The target is a bacterial DUF1993 domain-containing protein.

Target sequence: MSLSMYQASIPVFIRMLGNLSAILEKAAAHAAAKKIEPSVLINARLAPDMRPLSFQVQIASDLAKGCAARLAGIDPPSMADTESTFPELQERIKKTIAFLQTVSAAQVDGTEEREVVLKIRDHEMKFQGQAYLLGFVLPNFYFHVTTAYAILRHNGLDLGKADFLGAR

Starting minibinder: GYEDMTLDQLVDRAIARAKEKEAAAEGGSGAEQRRVEAISPFLFLFLMEWAPNGEAPKDPLDREIAIRLVIEILHLLDQ

Predicted complex (target, then binder):
Amino acid sequence: MSLSMYQASIPVFIRMLGNLSAILEKAAAHAAAKKIEPSVLINARLAPDMRPLSFQVQIASDLAKGCAARLAGIDPPSMADTESTFPELQERIKKTIAFLQTVSAAQVDGTEEREVVLKIRDHEMKFQGQAYLLGFVLPNFYFHVTTAYAILRHNGLDLGKADFLGAR
Amino acid sequence: GYEDMTLDQLVDRAIARAKEKEAAAEGGSGAEQRRVEAISPFLFLFLMEWAPNGEAPKDPLDREIAIRLVIEILHLLDQ
């Protein structure tokens, strides 16, 4: 029995985005309890040359929905990068999960050798589907969820590995 | 120099330079091809972080950071 492309992608994204949502819920509660303006956390960065918390959530969302859409051969919903509040970030996560839930195993399984082309401006990267998922999307997705966690932990939230991994 | 260029110009230059190096490497040694193949993903990752919709960041400080980062990529491509 082997791991399917679907099992390695959609359920993983949904679970981890749920964990990220719970982490952001703690961040909003922390800001309220400590009388921290939410924008201080939302615009916080781990380093000057890294993007803020809001961007980490946005790109984690984009990686998940983009991967699902590209493997399934469909168009993802368009989401502008305009969030500046915790409720807006939560709405983005909710919409992303809702989209992921529409993607079936039948659409994703068997795509190990599907050509995937990423393009920004005139620059392209090409992958086969399995390499795209395992070598590009998953590491990148975990990086940004972890970075969101790290920004908040650095700013004093009571977060630990269990928040990142989730309750199960 | 690169310091006189806008972020958009630098990005266009980096993309063009990467394409030039890819074309030249197809006729060259395996070591040069491997070097170029290692740099091209950095350019794409930069674009994902700083110009995901193909547009420069609106925040002036983010534009300055992006300029410095893309110049580093250009220096790698120029080697």
């Amino acid at each position: 029995m082997s791991l399917s492309m679907y099992q390695a992608s959609i359920p993983v994204f949904i679970r981890m985005l749920g964990n990220l949502s719970a982490i952001l819920e703690k961040a909003a509660a922390h800001a309220a309890a400590k009388k921290i303006e939410p924008s201080v956390l939302i615009n916080a960065r781990l380093a000057p040359d890294m993007r803020p918390l809001s961007f980490q959530v946005q790109i984690a969302s984009d990686l998940a929905k983009g991967c699902a859409a590209r493997l399934a051969g469909i168009d993802p919903p368009s989401m502008a990068d305009t969030e500046s509040t915790f409720p807006e970030l939560q709405e983005r996560i909710k919409k992303t999960i809702a989209f992921l839930q529409t993607v079936s195993a039948a659409q994703v399984d068997g795509t190990e050798e599907r050509e995937v082309v990423l393009k920004i401006r005139d620059h392209e990267m090409k992958f086969q589907g399995q390499a795209y998922l395992l070598g590009f999307v998953l590491p990148n997705f975990y990086f940004h969820v972890t970075t969101a966690y790290a920004i908040l932990r650095h700013n004093g939230l009571d977060l630990g590995k269990a928040d990142f991994l989730g309750a199960r | 120099g690169y310091e006189d260029m806008t972020l958009d110009q630098l990005v266009d230059r980096a993309i063009a330079r990467a394409k030039e190096k890819e074309a030249a490497a197809e006729g060259g040694s395996g070591a040069e091809q491997r070097r170029v193949e290692a740099i091209s993903p950095f350019l794409f990752l930069f674009l994902m972080e700083w110009a995901p919709n193909g547009e420069a960041p609106k925040d002036p400080l983010d534009r300055e950071i992006a300029i410095r980062l893309v110049i580093e990529i250009l220096h790698l491509l120029d080697q």

All structures and binding effects described here are inferred by computation, not observed in experiments.

The first step is Ala51Phe, which is predicted to bind about the same as the starting design. In the loop after the binder's second helix, alanine only grazes target Ile120, whereas the phenylalanine ring lies against target Arg121. Binder Ile15 loses its own contact with that arginine, so one contact may simply replace another. The starting sequence remains the working design.

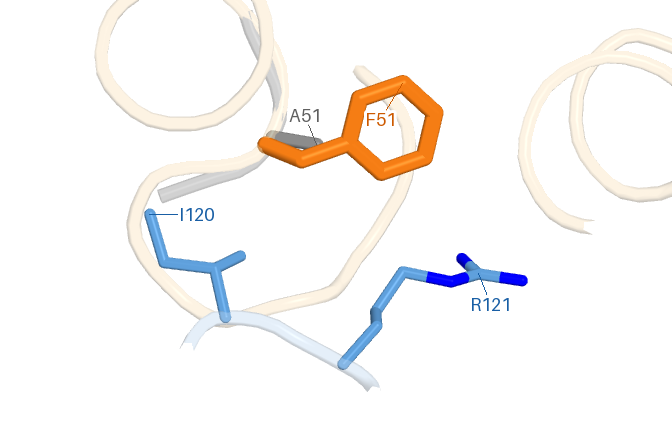
Ala51Phe beside target Ile120 and Arg121, with the old side chain in gray, the new one in orange and target residues in blue. Here and below, any dashes link polar atoms that lie close in one sampled model; the text goes by what most predictions agree on, which may be fewer bonds.

For Asp12Leu, the predicted call is worse binding. Asp12, in the binder's first helix, forms a salt bridge with target Arg121. Leucine still rests against the arginine but cannot pair with its charge, which likely explains the loss. Asp12 stays.

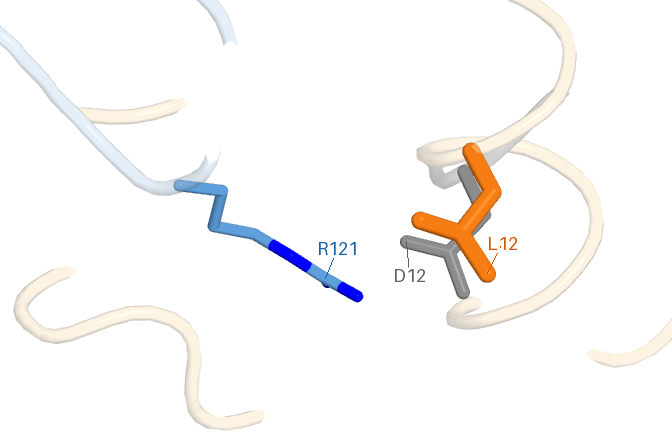
Asp12Leu with target Arg121.

The variant combining Lys19Leu and Leu43Ile is predicted to lower affinity sharply. In the first helix, Lys19 hydrogen-bonds to the backbone of target Asp122, while leucine has no donor in its side chain and makes no lasting contact. In the second helix, Leu43 sits against target His123, which isoleucine hardly reaches. Binder Ser40 and Leu47 also lose their hold on His123, and binder Met48 leaves target Ile59. Either mutation could be responsible, and both are dropped.

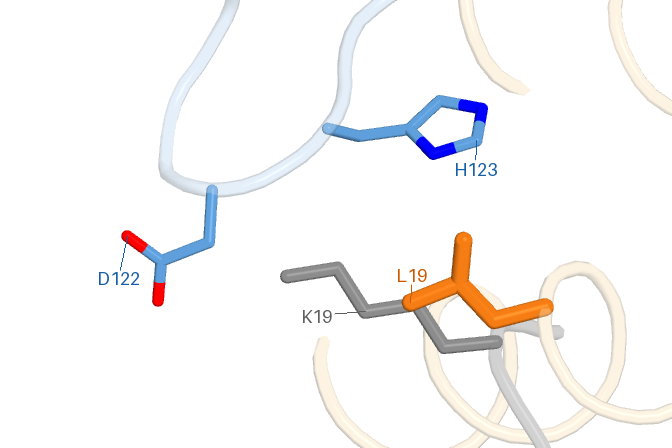
Lys19Leu with target Asp122 and His123.

As modelled, Ile15Val with Leu45Val appears to leave the binder worse at binding. Both shorten a hydrophobic side chain. At position 15 in the first helix, valine keeps target Asp122 and His123 but loses Arg121, and at position 45 in the second it no longer reaches target Phe136. The backbone hydrogen bond from binder Ser40 to target His123 also goes. Extra contact between binder Asp8 and target Arg121 apparently cannot compensate, and neither mutation is kept.

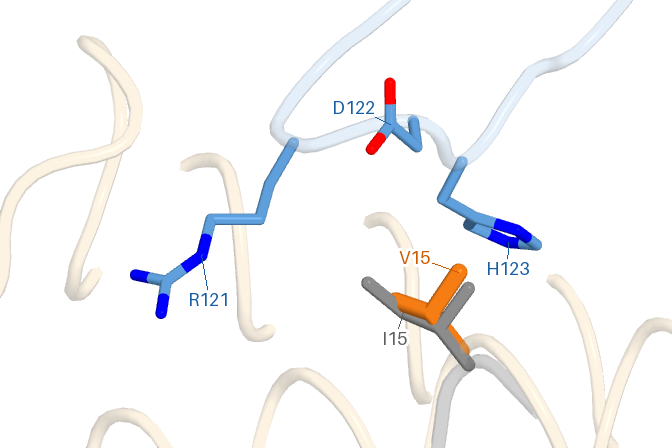
Ile15Val with target Arg121, Asp122 and His123.

Relative to the working design, Pro41Gln is predicted to bind better. Proline, in the second helix, only brushes target Met125, while glutamine settles against it. The gain could come from that contact or from removing proline, which lacks the backbone NH that helices use for hydrogen bonding. Gln41 enters the working design.

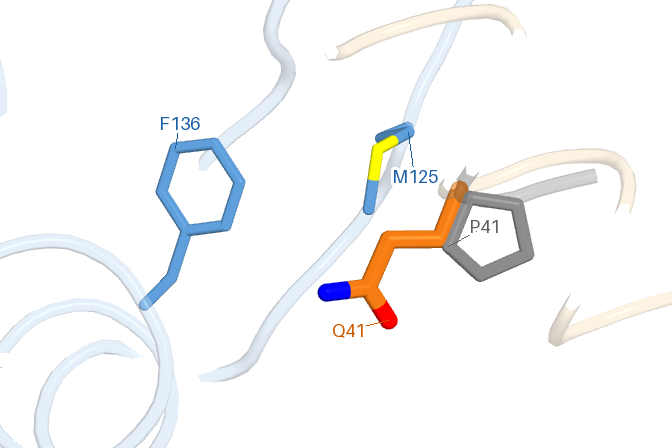
Pro41Gln with target Met125 and Phe136.

Next come Asp8Glu and Gln41Ile, for which the computed call is worse binding. Isoleucine maintains the contact with target Met125. Glutamate keeps the negative charge of Asp8 in the first helix but loses the salt bridge to target Arg121, perhaps because its extra carbon misplaces the carboxylate. That is the more visible change, although this step cannot separate the two mutations. Both are set aside.

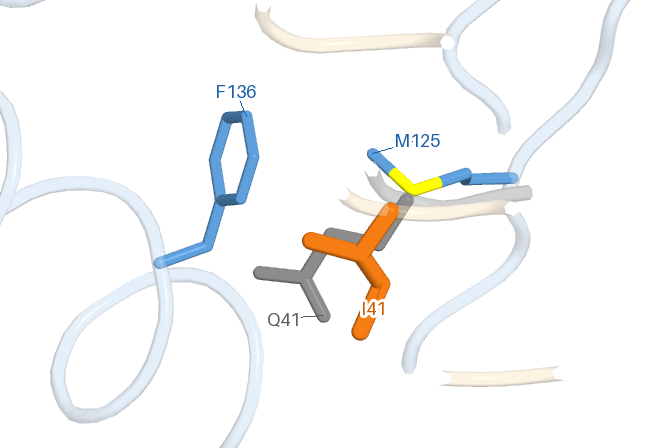
Gln41Ile with target Met125 and Phe136.

Trp50Asp is classed as strongly affinity-lowering in the prediction. Trp50, in the second helix, covers target Asp49 and Arg51. Aspartate forms a salt bridge and a backbone hydrogen bond with Arg51, but gives up the broad ring surface and brings a negative charge near Asp49. Binder Met48 also loses target Phe136, while binder Leu45 picks up target Asn140. The tryptophan's coverage seems worth more than the new charge pair, and it stays.

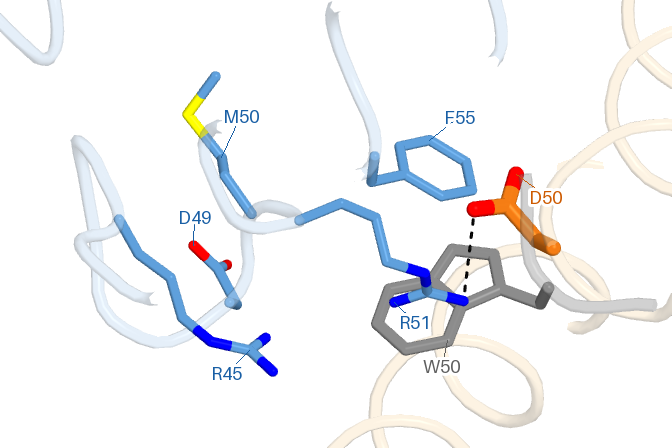
Trp50Asp with target Arg45, Asp49, Met50, Arg51 and Phe55.

As modelled, Leu69Lys appears to make the binder better at binding. Leu69, in the third helix, has no consistent contact with the target. The longer, positively charged lysine lies along target Asp49 and forms a salt bridge with it. The likely benefit is a charge pair added without sacrificing an existing contact, and Lys69 is carried forward.

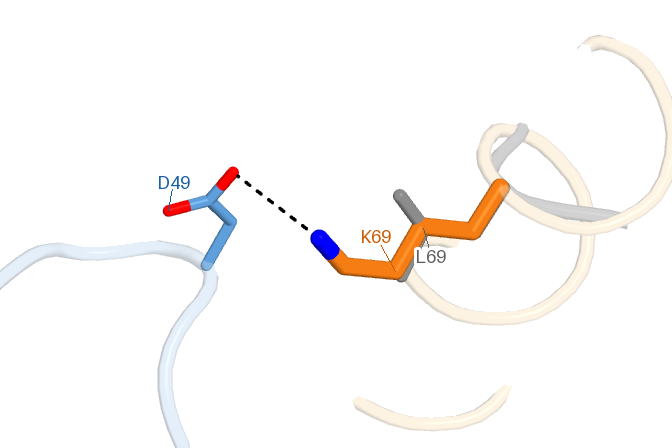
Leu69Lys with target Asp49.

Compared with that design, Ala18Gln plus Ala51Leu is expected to bind better. Position 18, in the first helix, only skims target His123 before and after. Leu51 lightly touches target Ile120, as alanine does, and now Arg121 too, while binder Phe44 gains contact with target Phe136. These modest changes neither explain the result clearly nor show which mutation matters. Both join the working design.

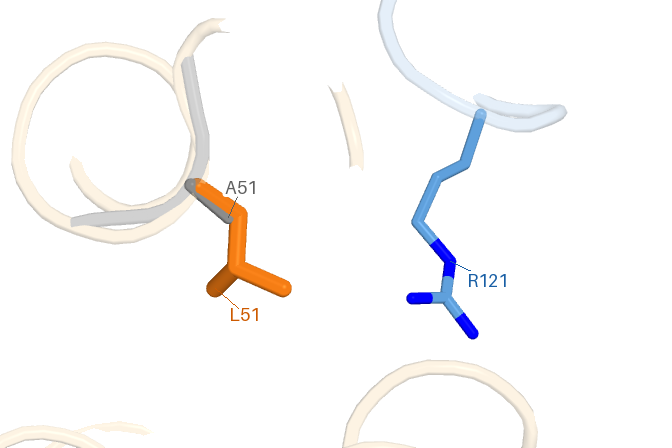
Ala51Leu with target Arg121.

For Gln41Lys, the predicted call is no real difference. Lysine makes only glancing contact with target Met125, where glutamine fits against it. Close contact there therefore seems dispensable, and the earlier gain may owe more to removing proline. Gln41 is retained.

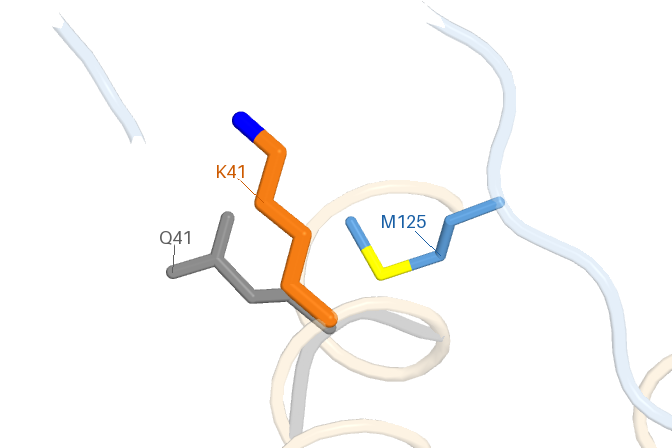
Gln41Lys with target Met125.

Leu47Trp is predicted to be affinity-lowering. Leu47, in the second helix, nestles against target Ile120 and His123, and tryptophan keeps Ile120 but exchanges His123 for Arg121. Binder Ser40 and Lys19 lose their backbone hydrogen bonds with target His123 and Asp122, although Lys19 gains a salt bridge to Asp122. Binder Ile15 shifts from target Asp122 toward Ile120 and Arg121. The large ring seems to upset a close fit, so Leu47 stays.

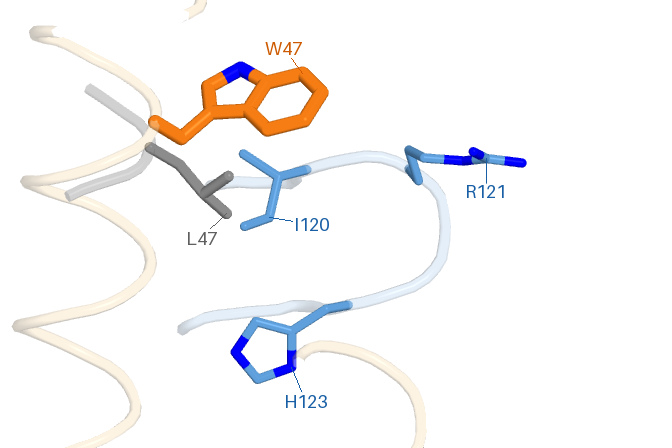
Leu47Trp with target Ile120, Arg121 and His123.

In this prediction, Leu51Phe appears to leave the binder no better or worse at binding. Leucine's light contacts with target Ile120 and Arg121 give way to firmer contact with Arg121 alone. Phenylalanine has now matched both alanine and leucine, which suggests a tolerant position and hints, without a direct test, that Gln18 contributed to the earlier paired gain. Leu51 remains.

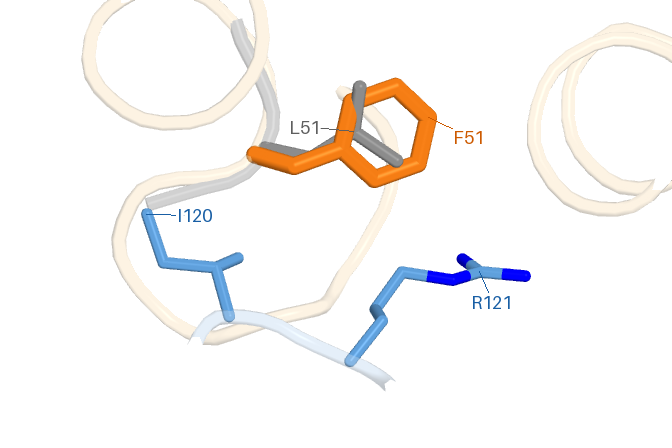
Leu51Phe with target Ile120 and Arg121.

Against the working design, Leu43Met with Phe44Ala is predicted to bind far worse. Methionine preserves the contact with target His123. Phe44, in the second helix, spans target Leu118, Lys119, Ile120, His123, Met125 and Phe136, of which alanine retains only Phe136. Binder Asp12 also ends up near the like charge of target Asp122. Emptying this largely hydrophobic site is the most plausible cause, though Phe44Ala is not tested alone. Neither mutation is adopted.

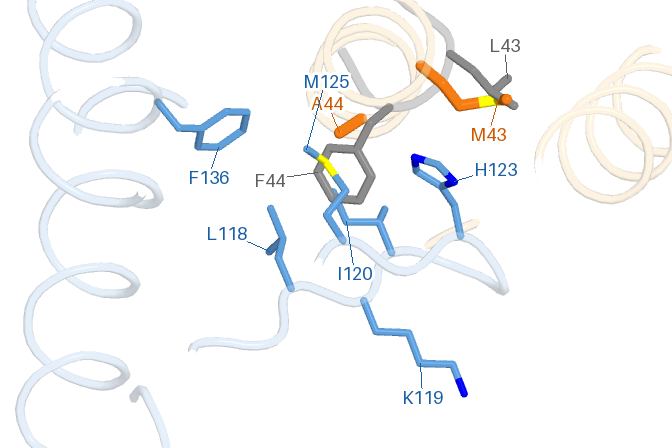
Phe44Ala and Leu43Met with target Leu118, Lys119, Ile120, His123, Met125 and Phe136.

For Asp12Ser with Leu47Val, the computed call is worse binding. Serine reduces the salt bridge with target Arg121 to a hydrogen bond, and valine holds target Ile120 but falls short of His123. Binder Ile15 trades target Asp122 for Arg121. Both losses echo earlier steps at these positions, so either may contribute, and the working design is unchanged.

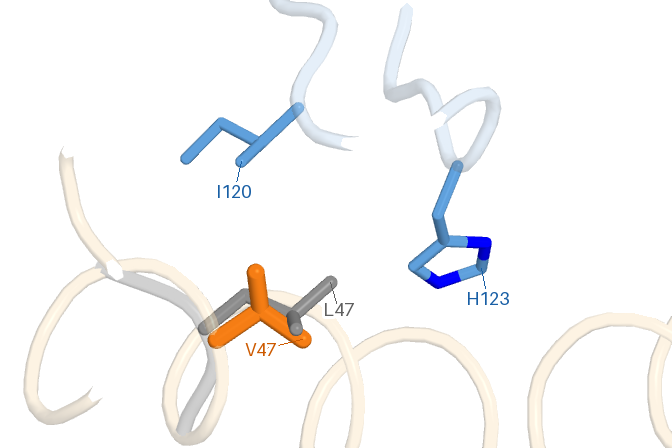
Leu47Val with target Ile120 and His123.

The pair Leu43Asn and Trp50Gln is expected to lower affinity greatly. Neither polar replacement keeps a stable contact, so position 43 releases target His123 and position 50 releases target Asp49 and Arg51. The binder shifts on the target. Its Val11 loses target Arg121, and its Ile15 and Lys19 lose their interactions with target Asp122. New contacts, such as binder Gln41 with target Phe127, apparently do not make up for this. Leu43 and Trp50 may together hold the binder in place, and both stay.

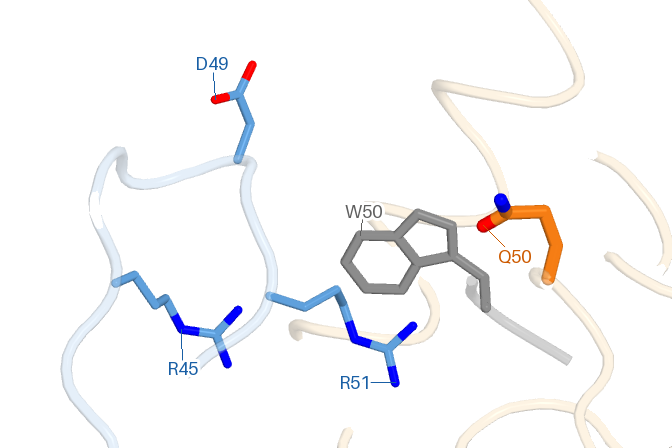
Trp50Gln with target Arg45, Asp49 and Arg51.

As modelled, Leu47Phe appears to leave the binder worse at binding. Phenylalanine meets target Ile120 and His123 just as leucine does, but binder Met48 loses Ile120 and binder Lys19 loses its hydrogen bond to target Asp122. Taken with the tryptophan and valine variants, this suggests that the site selects for shape as well as hydrophobicity. Leu47 is kept.

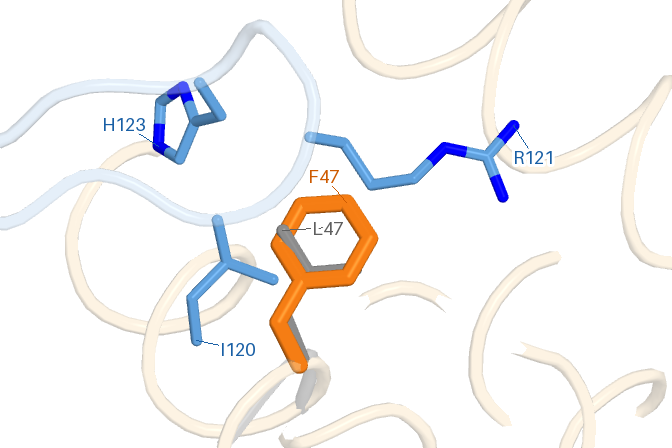
Leu47Phe with target Ile120, Arg121 and His123.

Relative to the working design, Gln41Ile on its own is expected to bind about the same. Both side chains rest against target Met125. This points to Asp8Glu as the cause of the loss when the two were combined, although the binder has changed elsewhere since. Gln41 stays.

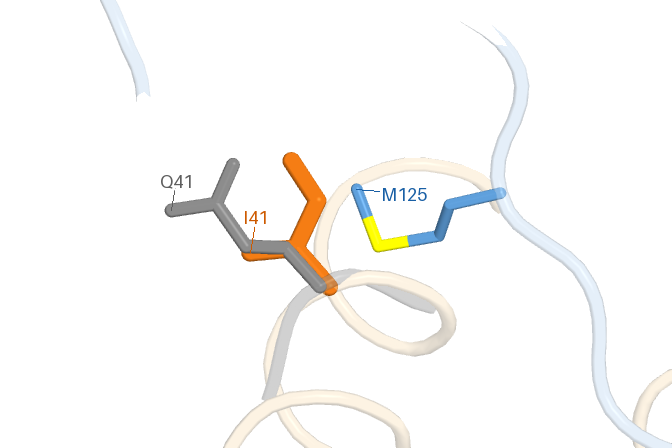
Gln41Ile with target Met125.

The best design overall carries Ala18Gln, Pro41Gln, Ala51Leu and Leu69Lys. It is predicted to bind far better than the start, and its interface is modelled with confidence.

Final sequence: GYEDMTLDQLVDRAIARQKEKEAAAEGGSGAEQRRVEAISQFLFLFLMEWLPNGEAPKDPLDREIAIRKVIEILHLLDQ

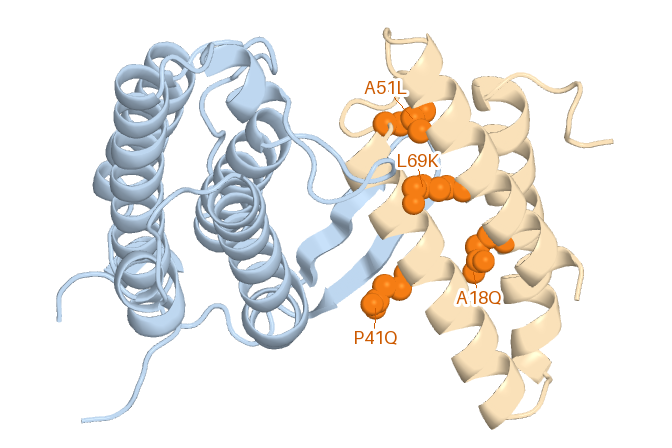
The whole final complex, with the target in pale blue, the binder in pale orange and the side chains that differ from the start as orange spheres.

The predictions favor a binder that grips the target's two strands and connecting loop from Leu118 to Met125. The second helix supplies the hydrophobic center, with a large aromatic at 44, leucines at 43 and 47 against target His123, and Leu45 and Met48 reaching target Phe136. The first helix supplies aspartates at 8 and 12 for target Arg121, hydrophobic Val11 and Ile15 alongside, and Lys19 for the backbone of target Asp122.

At the target's other loop, the predictions favor tryptophan at 50 over target Asp49 and Arg51, and lysine at 69 to pair with Asp49. Binder Asp62 pairs with target Arg45 but is never varied. Position 41 accepts glutamine, lysine or isoleucine in place of proline, position 51 appears tolerant, and Gln18 is worth keeping although its role is unclear.

The changes to avoid, on these predictions, are aromatic rings at 47, smaller or polar replacements at the hydrophobic contacts, removal of the charge at 12, and probably glutamate at 8. A new salt bridge appears to help when it is added to the existing packing, but not when it comes at that packing's expense.